Target, a bacterial YdeI/OmpD-associated family protein: MAPTSPRRKRPRYPMPTFIEDALVETKLMAVYKSRPPYQQNDFTGWIARAKREDTRQSRLTQMLNELERGDTYMKMAWRRKSQ

Starting design, a 68-residue helical minibinder: QSRRLRRLYRRILRLARELYVDDYPDMFSDFTHVGDNGIIDFFEYLMEFGEADDELKEAIREYLRLLQ

In silico complex, binder last:
Amino acid sequence: MAPTSPRRKRPRYPMPTFIEDALVETKLMAVYKSRPPYQQNDFTGWIARAKREDTRQSRLTQMLNELERGDTYMKMAWRRKSQ
Amino acid sequence: QSRRLRRLYRRILRLARELYVDDYPDMFSDFTHVGDNGIIDFFEYLMEFGEADDELKEAIREYLRLLQ
């Protein structure tokens, strides 16, 4: 019997406290949670994987800016689907 | 050359579906439904932000090389 998965699927990244605090302070938590789940996971994992503090802060700032703009994701064009 | 591109394209999508599972439909549709270069943007996203494994990265690199 093959293991549970033949290939390891991408992990879910818990939100670190510093990202949670930033989203609360900027009042962007609701916007963040409105993004597709893959984008939420991308942001938290990407920010948390930064090894240098200045890189981590730069990535956090980029996420907050993109959430505020609403039409980009990782510097690429993105549009929320109509529902 | 176009047959090789089509085979690589199908292989990339299969590897991505296997890796991202439940997230894949939203990922695929978000990139391919927005922007004129959608599939290329999707492949670049997988390389840079999607945490693609080595097999997926290798297939994407070859696909992009052949487009040049």
């Amino acid at each position: 019997m093959a293991p549970t998965s033949p290939r390891r699927k991408r992990p879910r990244y818990p939100m670190p406290t510093f990202i949670e605090d930033a989203l609360v302070e900027t009042k962007l938590m609701a916007v963040y949670k409105s993004r597709p789940p893959y984008q939420q996971n991308d942001f938290t994992g990407w920010i948390a994987r930064a090894k240098r503090e200045d890189t981590r802060q730069s990535r956090l700032t980029q996420m907050l800016n993109e959430l505020e703009r609403g039409d980009t994701y990782m510097k690429m064009a993105w549009r929320r689907k109509s529902q | 050359q176009s047959r090789r591109l089509r085979r690589l394209y199908r292989r990339i999508l299969r590897l991505a579906r296997e890796l991202y599972v439940d997230d894949y439909p939203d990922m695929f549709s978000d990139f391919t439904h927005v922007g004129d270069n959608g599939i290329i943007d999707f492949f670049e996203y997988l390389m840079e932000f999607g945490e693609a494994d080595d097999e997926l990265k290798e297939a994407i690199r070859e696909y992009l090389r052949l487009l040049q």

The site on the target combines a positively charged loop, running from Arg7 to Arg12, with a largely aromatic and nonpolar surface formed by Tyr38, Trp46, Tyr73, Met74, Met76 and Trp78. The target's Asp42, Arg49 and Lys81 add further charges. The binder's first helix and the loop after its third helix face the charged loop, while its second and third helices cover the aromatic surface.

All structures and outcomes here are computed predictions, with no binding measured in the laboratory. Each round applies one or two swaps to the working design, the best binder so far, and is judged against it.

What happens with F31W+Y45W, in the second and third helices? The predicted effect is negative. The binder's Phe31 and Tyr45 both rest against target Tyr38, Tyr73 and Met76, and Tyr45 hydrogen-bonds to target Asp42. With tryptophans, no reliable binding arrangement emerges. Crowding or loss of the hydroxyl could be responsible, and the starting design stays.

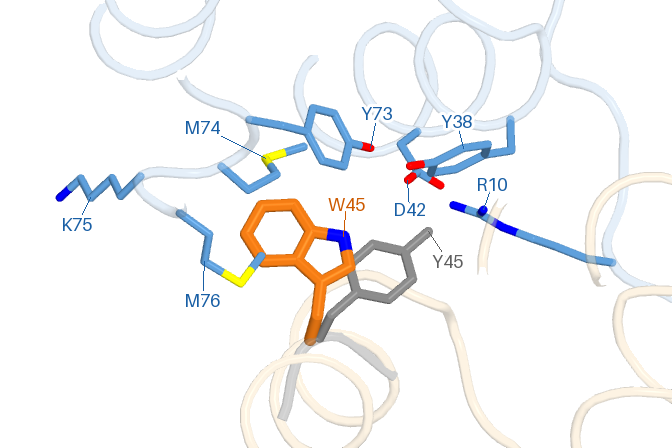
Y45W overlaid on the earlier pose near target Tyr38, Asp42, Tyr73 and Met76, with the old side chain gray, the new one orange and target residues blue. Each close-up shows one of several predicted models, with close polar atoms joined by dashes; only those that persist from model to model count as bonds in the text.

How does L19F+F31W fare? It is predicted to be beneficial and becomes the working design. In the first helix, Phe19 keeps the leucine's backbone hydrogen bond to target Arg10 and adds packing along the target loop from Arg7 to Arg10. Trp31 still touches target Tyr73 and Met76 but leaves Tyr38. Elsewhere, binder Glu55 gains a salt bridge to target Arg7, while binder Glu51 stops packing against Arg10. The added loop coverage is a plausible cause, though neither swap is tested alone.

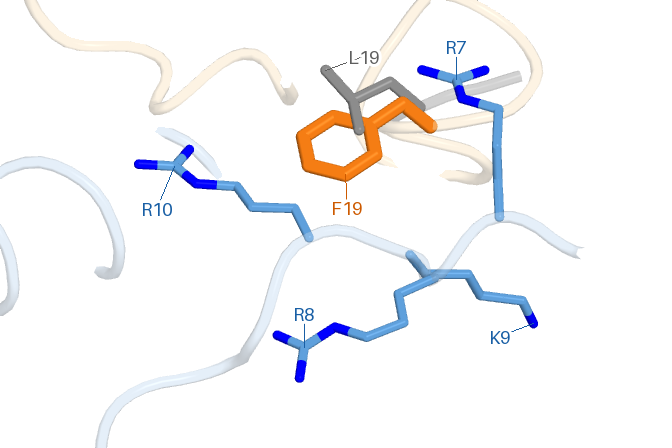
L19F beside target Arg7, Arg8, Lys9 and Arg10.

What about L15F+D30S, in the first and second helices? This variant is expected to be a much weaker binder. Leu15 holds target Arg7 through packing and a backbone hydrogen bond, and Asp30 hydrogen-bonds to target Tyr38 and Trp78. Serine may be too short to do likewise, but the variant cannot be placed with confidence, and either swap could be at fault.

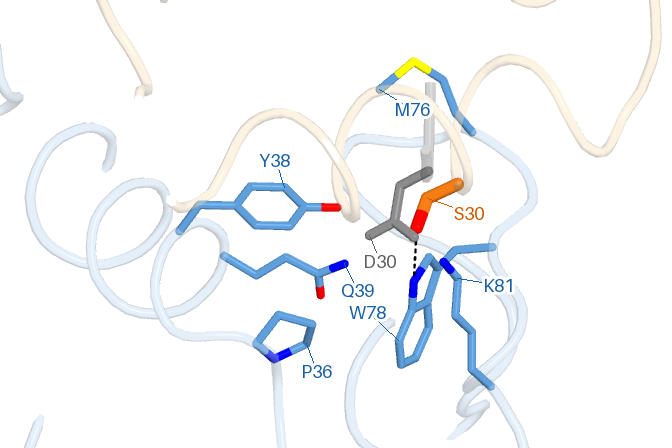
D30S with target Tyr38, Trp78 and Lys81.

Does F28Y+G50A make a difference? It is expected to enhance affinity, and both swaps are kept. Position 28, in the second helix, has no lasting target contact with either ring. Loop position 50 makes the same backbone hydrogen bond to target Arg10 before and after. The contacts do not explain the gain, although alanine may usefully stiffen the loop.

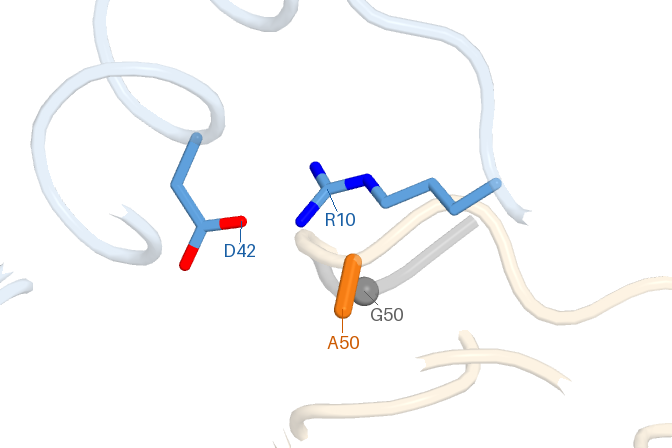
G50A near target Arg10 and Asp42.

What does L15R do in the first helix? It is predicted to be deleterious. Arg15 loses the leucine's hold on target Arg7, and the salt bridges from binder Asp53 and Glu55 to that arginine also vanish. A new positive charge here may repel Arg7 or compete for its acidic partners.

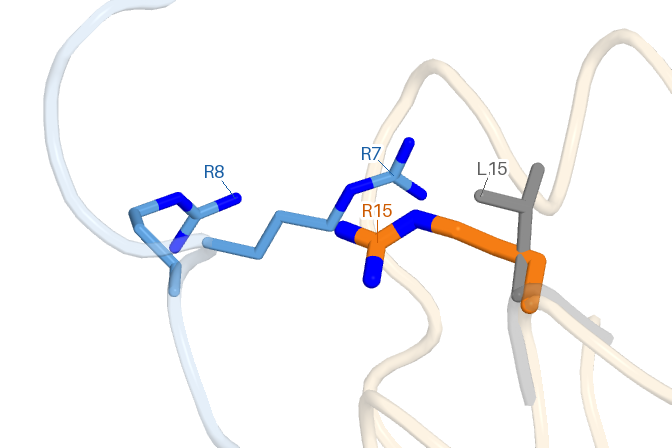
L15R beside target Arg7 and Arg8.

How does the design respond to M27Y+F49K? The predicted effect is strongly negative. Met27, in the second helix, lies against target Tyr38, and Phe49, in the third, against target Trp46 and Met74. The variant has no dependable pose. Lysine seems a poor substitute for a ring among nonpolar partners, but the tyrosine may contribute too.

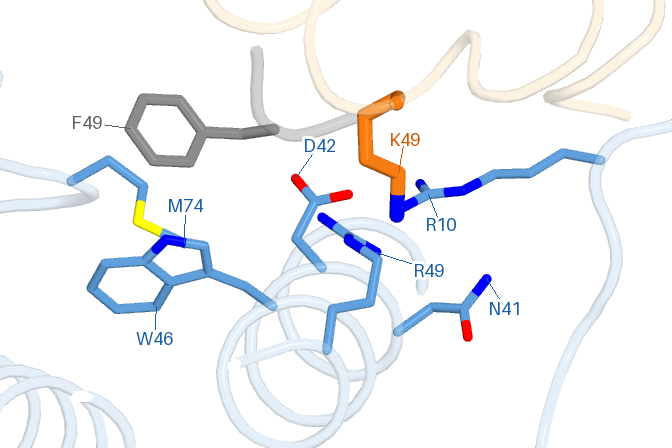
F49K overlaid on the earlier pose near target Trp46, Arg49 and Met74.

What follows from V34I+D53W? The pair is expected to reduce affinity. Position 34, in the second helix, only grazes the target around Ala77 either way. In the binder's loop, Trp53 trades a salt bridge with target Arg7 for packing against it and a hydrogen bond to the backbone of target Arg8. Meanwhile, binder Leu15 loses Arg7, and binder Ser29 loses its hydrogen bond to target Lys81. The new contacts apparently fail to repay these losses.

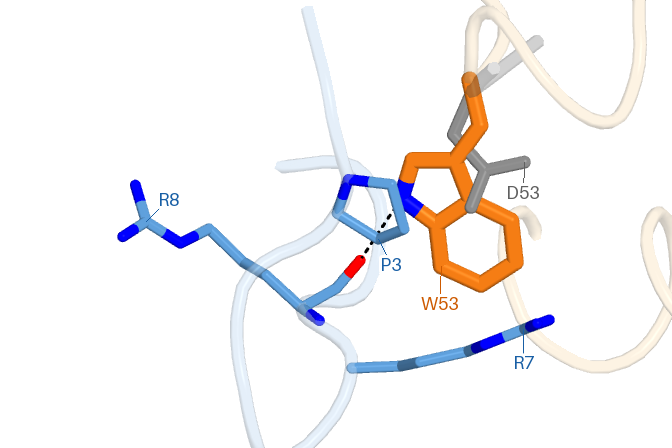
D53W with target Pro3, Arg7 and Arg8.

And L56F, in the fourth helix? It is predicted to be highly deleterious. Leu56 merely brushes target Arg7, and Phe56 makes no consistent contact. Yet the backbone hydrogen bonds from binder Leu15 to target Arg7 and from binder Ala50 to target Arg10 both disappear. The larger ring may disturb the binder's own packing, moving residues that do meet the target.

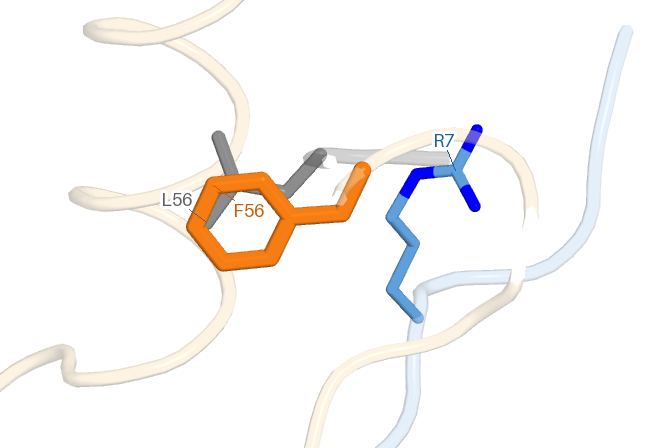
L56F near target Arg7.

What comes of D26E+M27F, neighbors in the second helix? The variant is expected to be a weaker binder. Both original residues touch target Tyr38; Phe27 still does, but Glu26 moves to target Pro36. Binder Tyr20 gains contacts with target Tyr38 and Asp42, while binder Leu15 and Phe19 let go of target Arg7 and Arg8, respectively. Gains on one side of the site seem to come at the loop's expense.

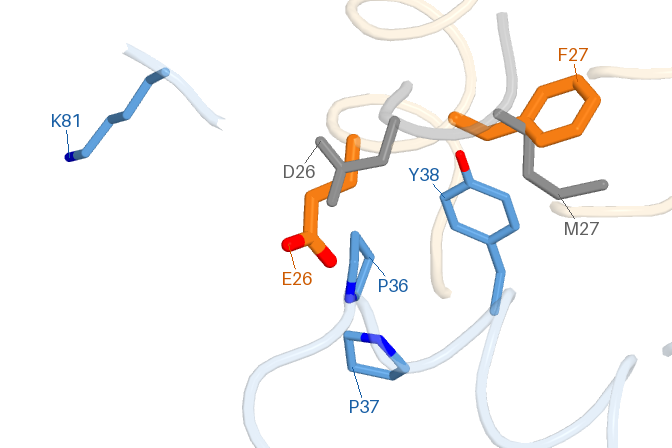
D26E+M27F with target Pro36, Pro37, Tyr38 and Lys81.

Where does D23E+Y45K lead? It is expected to reduce affinity sharply. In the second helix, position 23 switches its salt bridge from target Arg12 to Arg10. Lys45 gives up the tyrosine's packing against target Tyr38 and hydrogen bond to Asp42, lying against target Met74 and Met76 instead. The whole binder shifts, and its Ala50 and Glu55 lose their links to the target loop. Although lysine could in principle pair with Asp42, no such bridge appears.

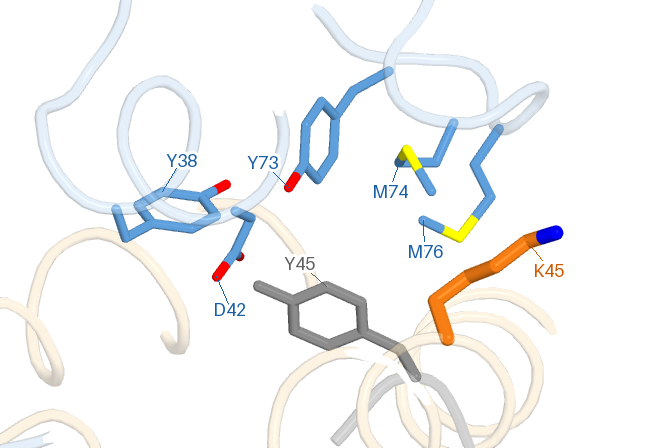
Y45K among target Tyr38, Asp42, Met74 and Met76.

How about L15Y+Y20V, both in the first helix? The predicted effect is markedly negative. Leu15 and Tyr20 normally lean on target Arg7 and Arg10, respectively, and the variant yields no trustworthy complex. Enlarging one side chain while shrinking the other may spoil the fit to the loop.

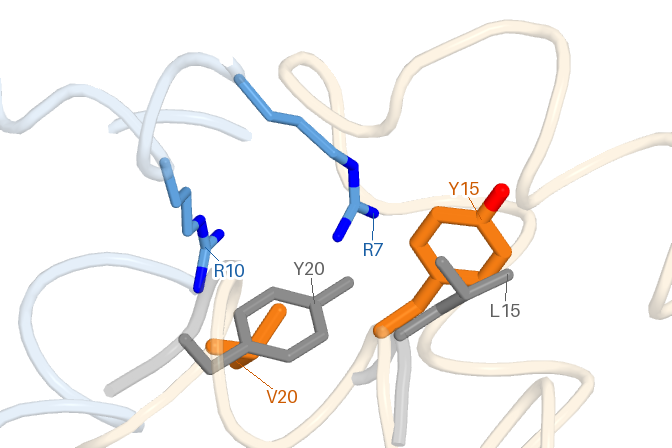
L15Y+Y20V overlaid on the earlier pose beside target Arg7 and Arg10.

What is the effect of D30N, in the second helix? This swap is predicted to be strongly deleterious. Asp30 packs against and hydrogen-bonds to target Tyr38 and Trp78, whereas Asn30 scarcely reaches either. Since the side chains are nearly equal in size, the charged carboxylate probably matters: both its oxygens can accept hydrogen bonds, suiting a tyrosine hydroxyl and a tryptophan NH.

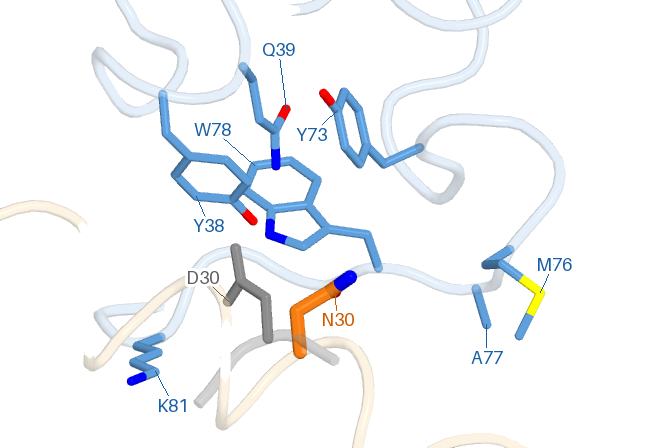
D30N with target Tyr38, Trp78 and Lys81.

What does L15M+Y20R bring? The result is expected to be a far weaker binder. The original contacts with target Arg7 and Arg10 give way to an uncertain placement. Arginine at binder position 20 would put positive charge beside an already positive loop, though its effect cannot be separated from the methionine's.

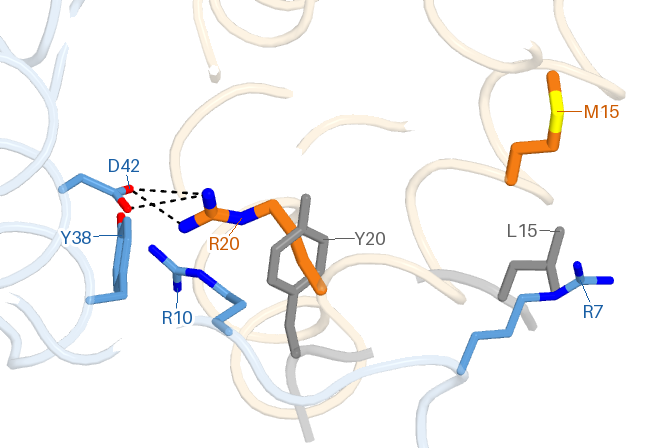
L15M+Y20R near target Arg7, Arg10, Tyr38 and Asp42.

How does W31I play out in the second helix? The predicted effect is positive, and Ile31 joins the working design. Tryptophan touches target Tyr73 and Met76; isoleucine keeps only Met76, while binder Tyr45 now packs against Tyr73. An aromatic ring appears unnecessary here, and a compact nonpolar side chain may leave Tyr45 more room.

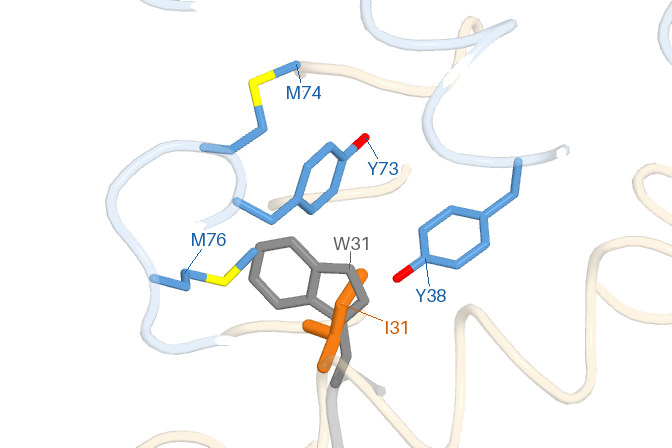
W31I beside target Tyr38, Tyr73 and Met76.

What happens with D30P+L56T? The pair is expected to reduce affinity greatly, and no credible pose is found. It removes Asp30's hydrogen bonds to target Tyr38 and Trp78 and its salt bridge to Lys81, and proline tends to break helices. Threonine replaces a leucine that only skims target Arg7 but may support the binder's fold.

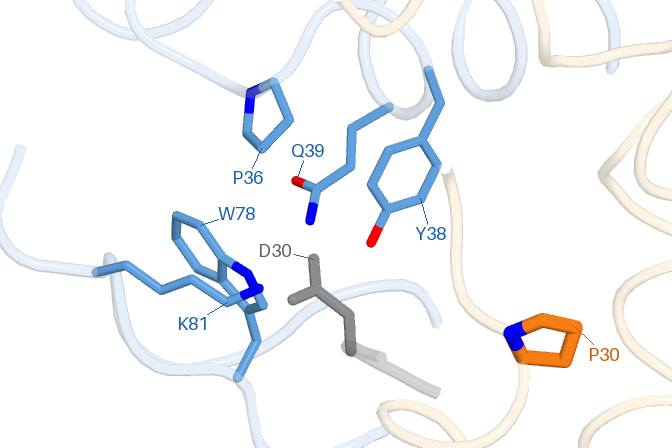
D30P overlaid on the earlier pose near target Tyr38, Trp78 and Lys81.

And Y20W+Y45K? This combination is predicted to be severely deleterious. Binder Tyr20 rests on target Arg10, while binder Tyr45 touches target Tyr38 and hydrogen-bonds to Asp42 and Tyr73. The variant's position on the target is unresolved. Each replacement of Tyr45 has fared poorly, suggesting that it matters, but each has come with another swap.

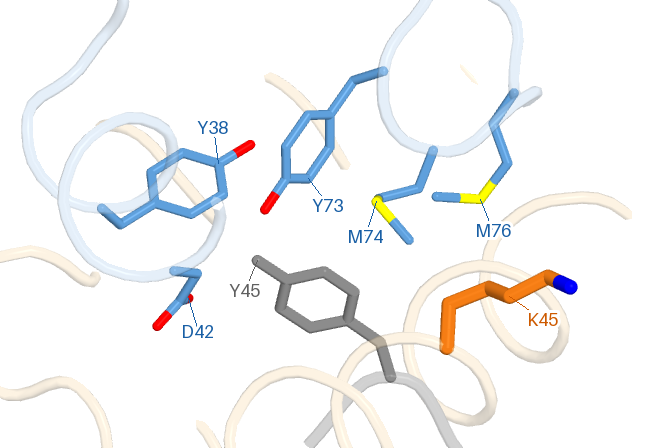
Y45K with target Tyr38, Asp42, Tyr73 and Met76.

What does L15R do now that Ile31 is in place? Its predicted effect is again negative. Arg15 makes no lasting contact where leucine held target Arg7, and this time binder Glu18 and Asp53 lose their salt bridges to that residue. The repeat supports the idea that positive charge here unsettles the surroundings of Arg7.

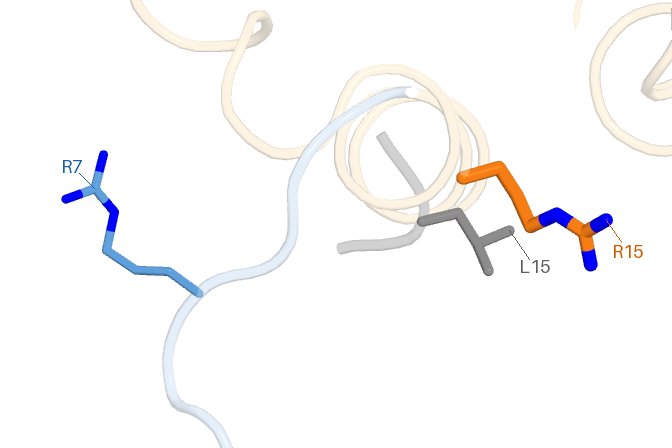
L15R beside target Arg7.

How does E51W+E55D turn out? It is expected to be a much weaker binder. In the binder's loop, Trp51 spreads over target Arg10, Pro11, Tyr13 and Arg49 but forfeits the salt bridge to Arg49. In the fourth helix, the shorter Asp55 loses the bridge to target Arg7. Extra packing seems a poor exchange for these charge pairs.

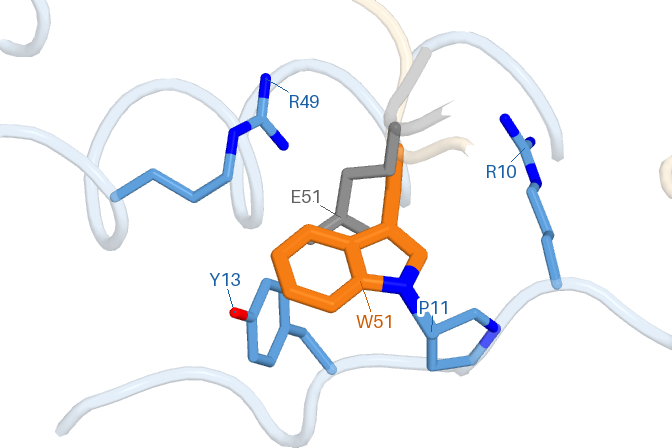
E51W with target Arg10, Pro11, Tyr13 and Arg49.

What about F19Y+E51D? The pair is predicted to be beneficial and is carried forward. Tyr19 preserves the phenylalanine's packing along target Arg8, Lys9 and Arg10 and its backbone hydrogen bond to Arg10. Asp51 retains the salt bridge to target Arg49 and adds packing and a hydrogen bond with target Tyr13. That addition may explain the gain, though the round isolates neither swap.

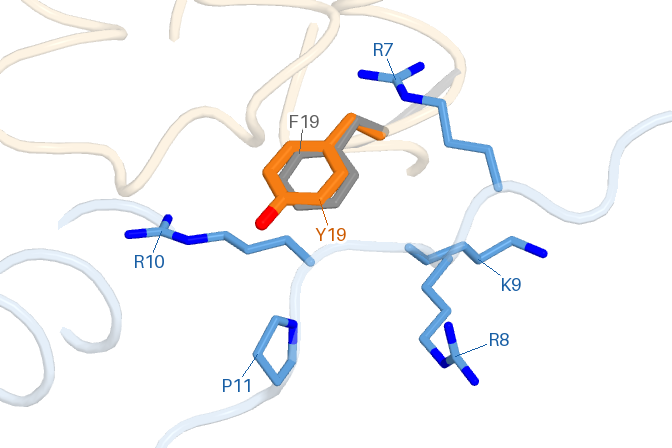
F19Y along the target loop from Arg7 to Pro11.

The best design overall carries L19Y+F28Y+F31I+G50A+E51D. It has a confidently modelled interface and is expected to be a much stronger binder than the starting design.

Its sequence: QSRRLRRLYRRILRLAREYYVDDYPDMYSDITHVGDNGIIDFFEYLMEFADADDELKEAIREYLRLLQ

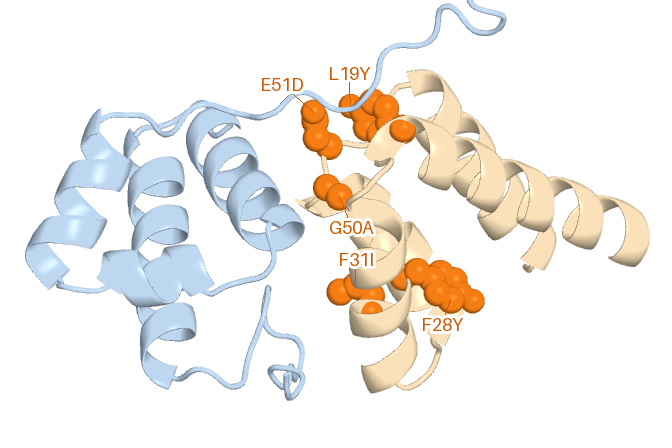
The whole final complex, with the target pale blue, the binder pale orange and side chains that differ from the start as orange spheres.

Along the target's charged loop, the predictions favor a binder that combines packing with acidic partners. Binder Leu15 sits against target Arg7, with binder Glu18, Asp53 and Glu55 supplying salt bridges. An aromatic ring at position 19 lies along the loop, Tyr20 rests on target Arg10, and the backbones of positions 19 and 50 hydrogen-bond to that same arginine. Aspartates at binder positions 23 and 51 pair with target Arg12 and Arg49.

On the aromatic surface, the clearest predicted preference is for binder Asp30 facing target Tyr38 and Trp78, where even asparagine falls far short. Isoleucine is favored over tryptophan at position 31, against target Met76. Evidence from paired swaps also supports keeping binder Tyr45 against target Tyr38, Asp42 and Tyr73, and binder Phe49 against target Trp46 and Met74.

The predictions disfavor positive charge at binder position 15 and extra bulk at position 56, despite its slight contact with the target. Less directly, they argue against basic residues at 20, 45 and 49, and against trading the salt bridges at 51 or 53 for tryptophan packing.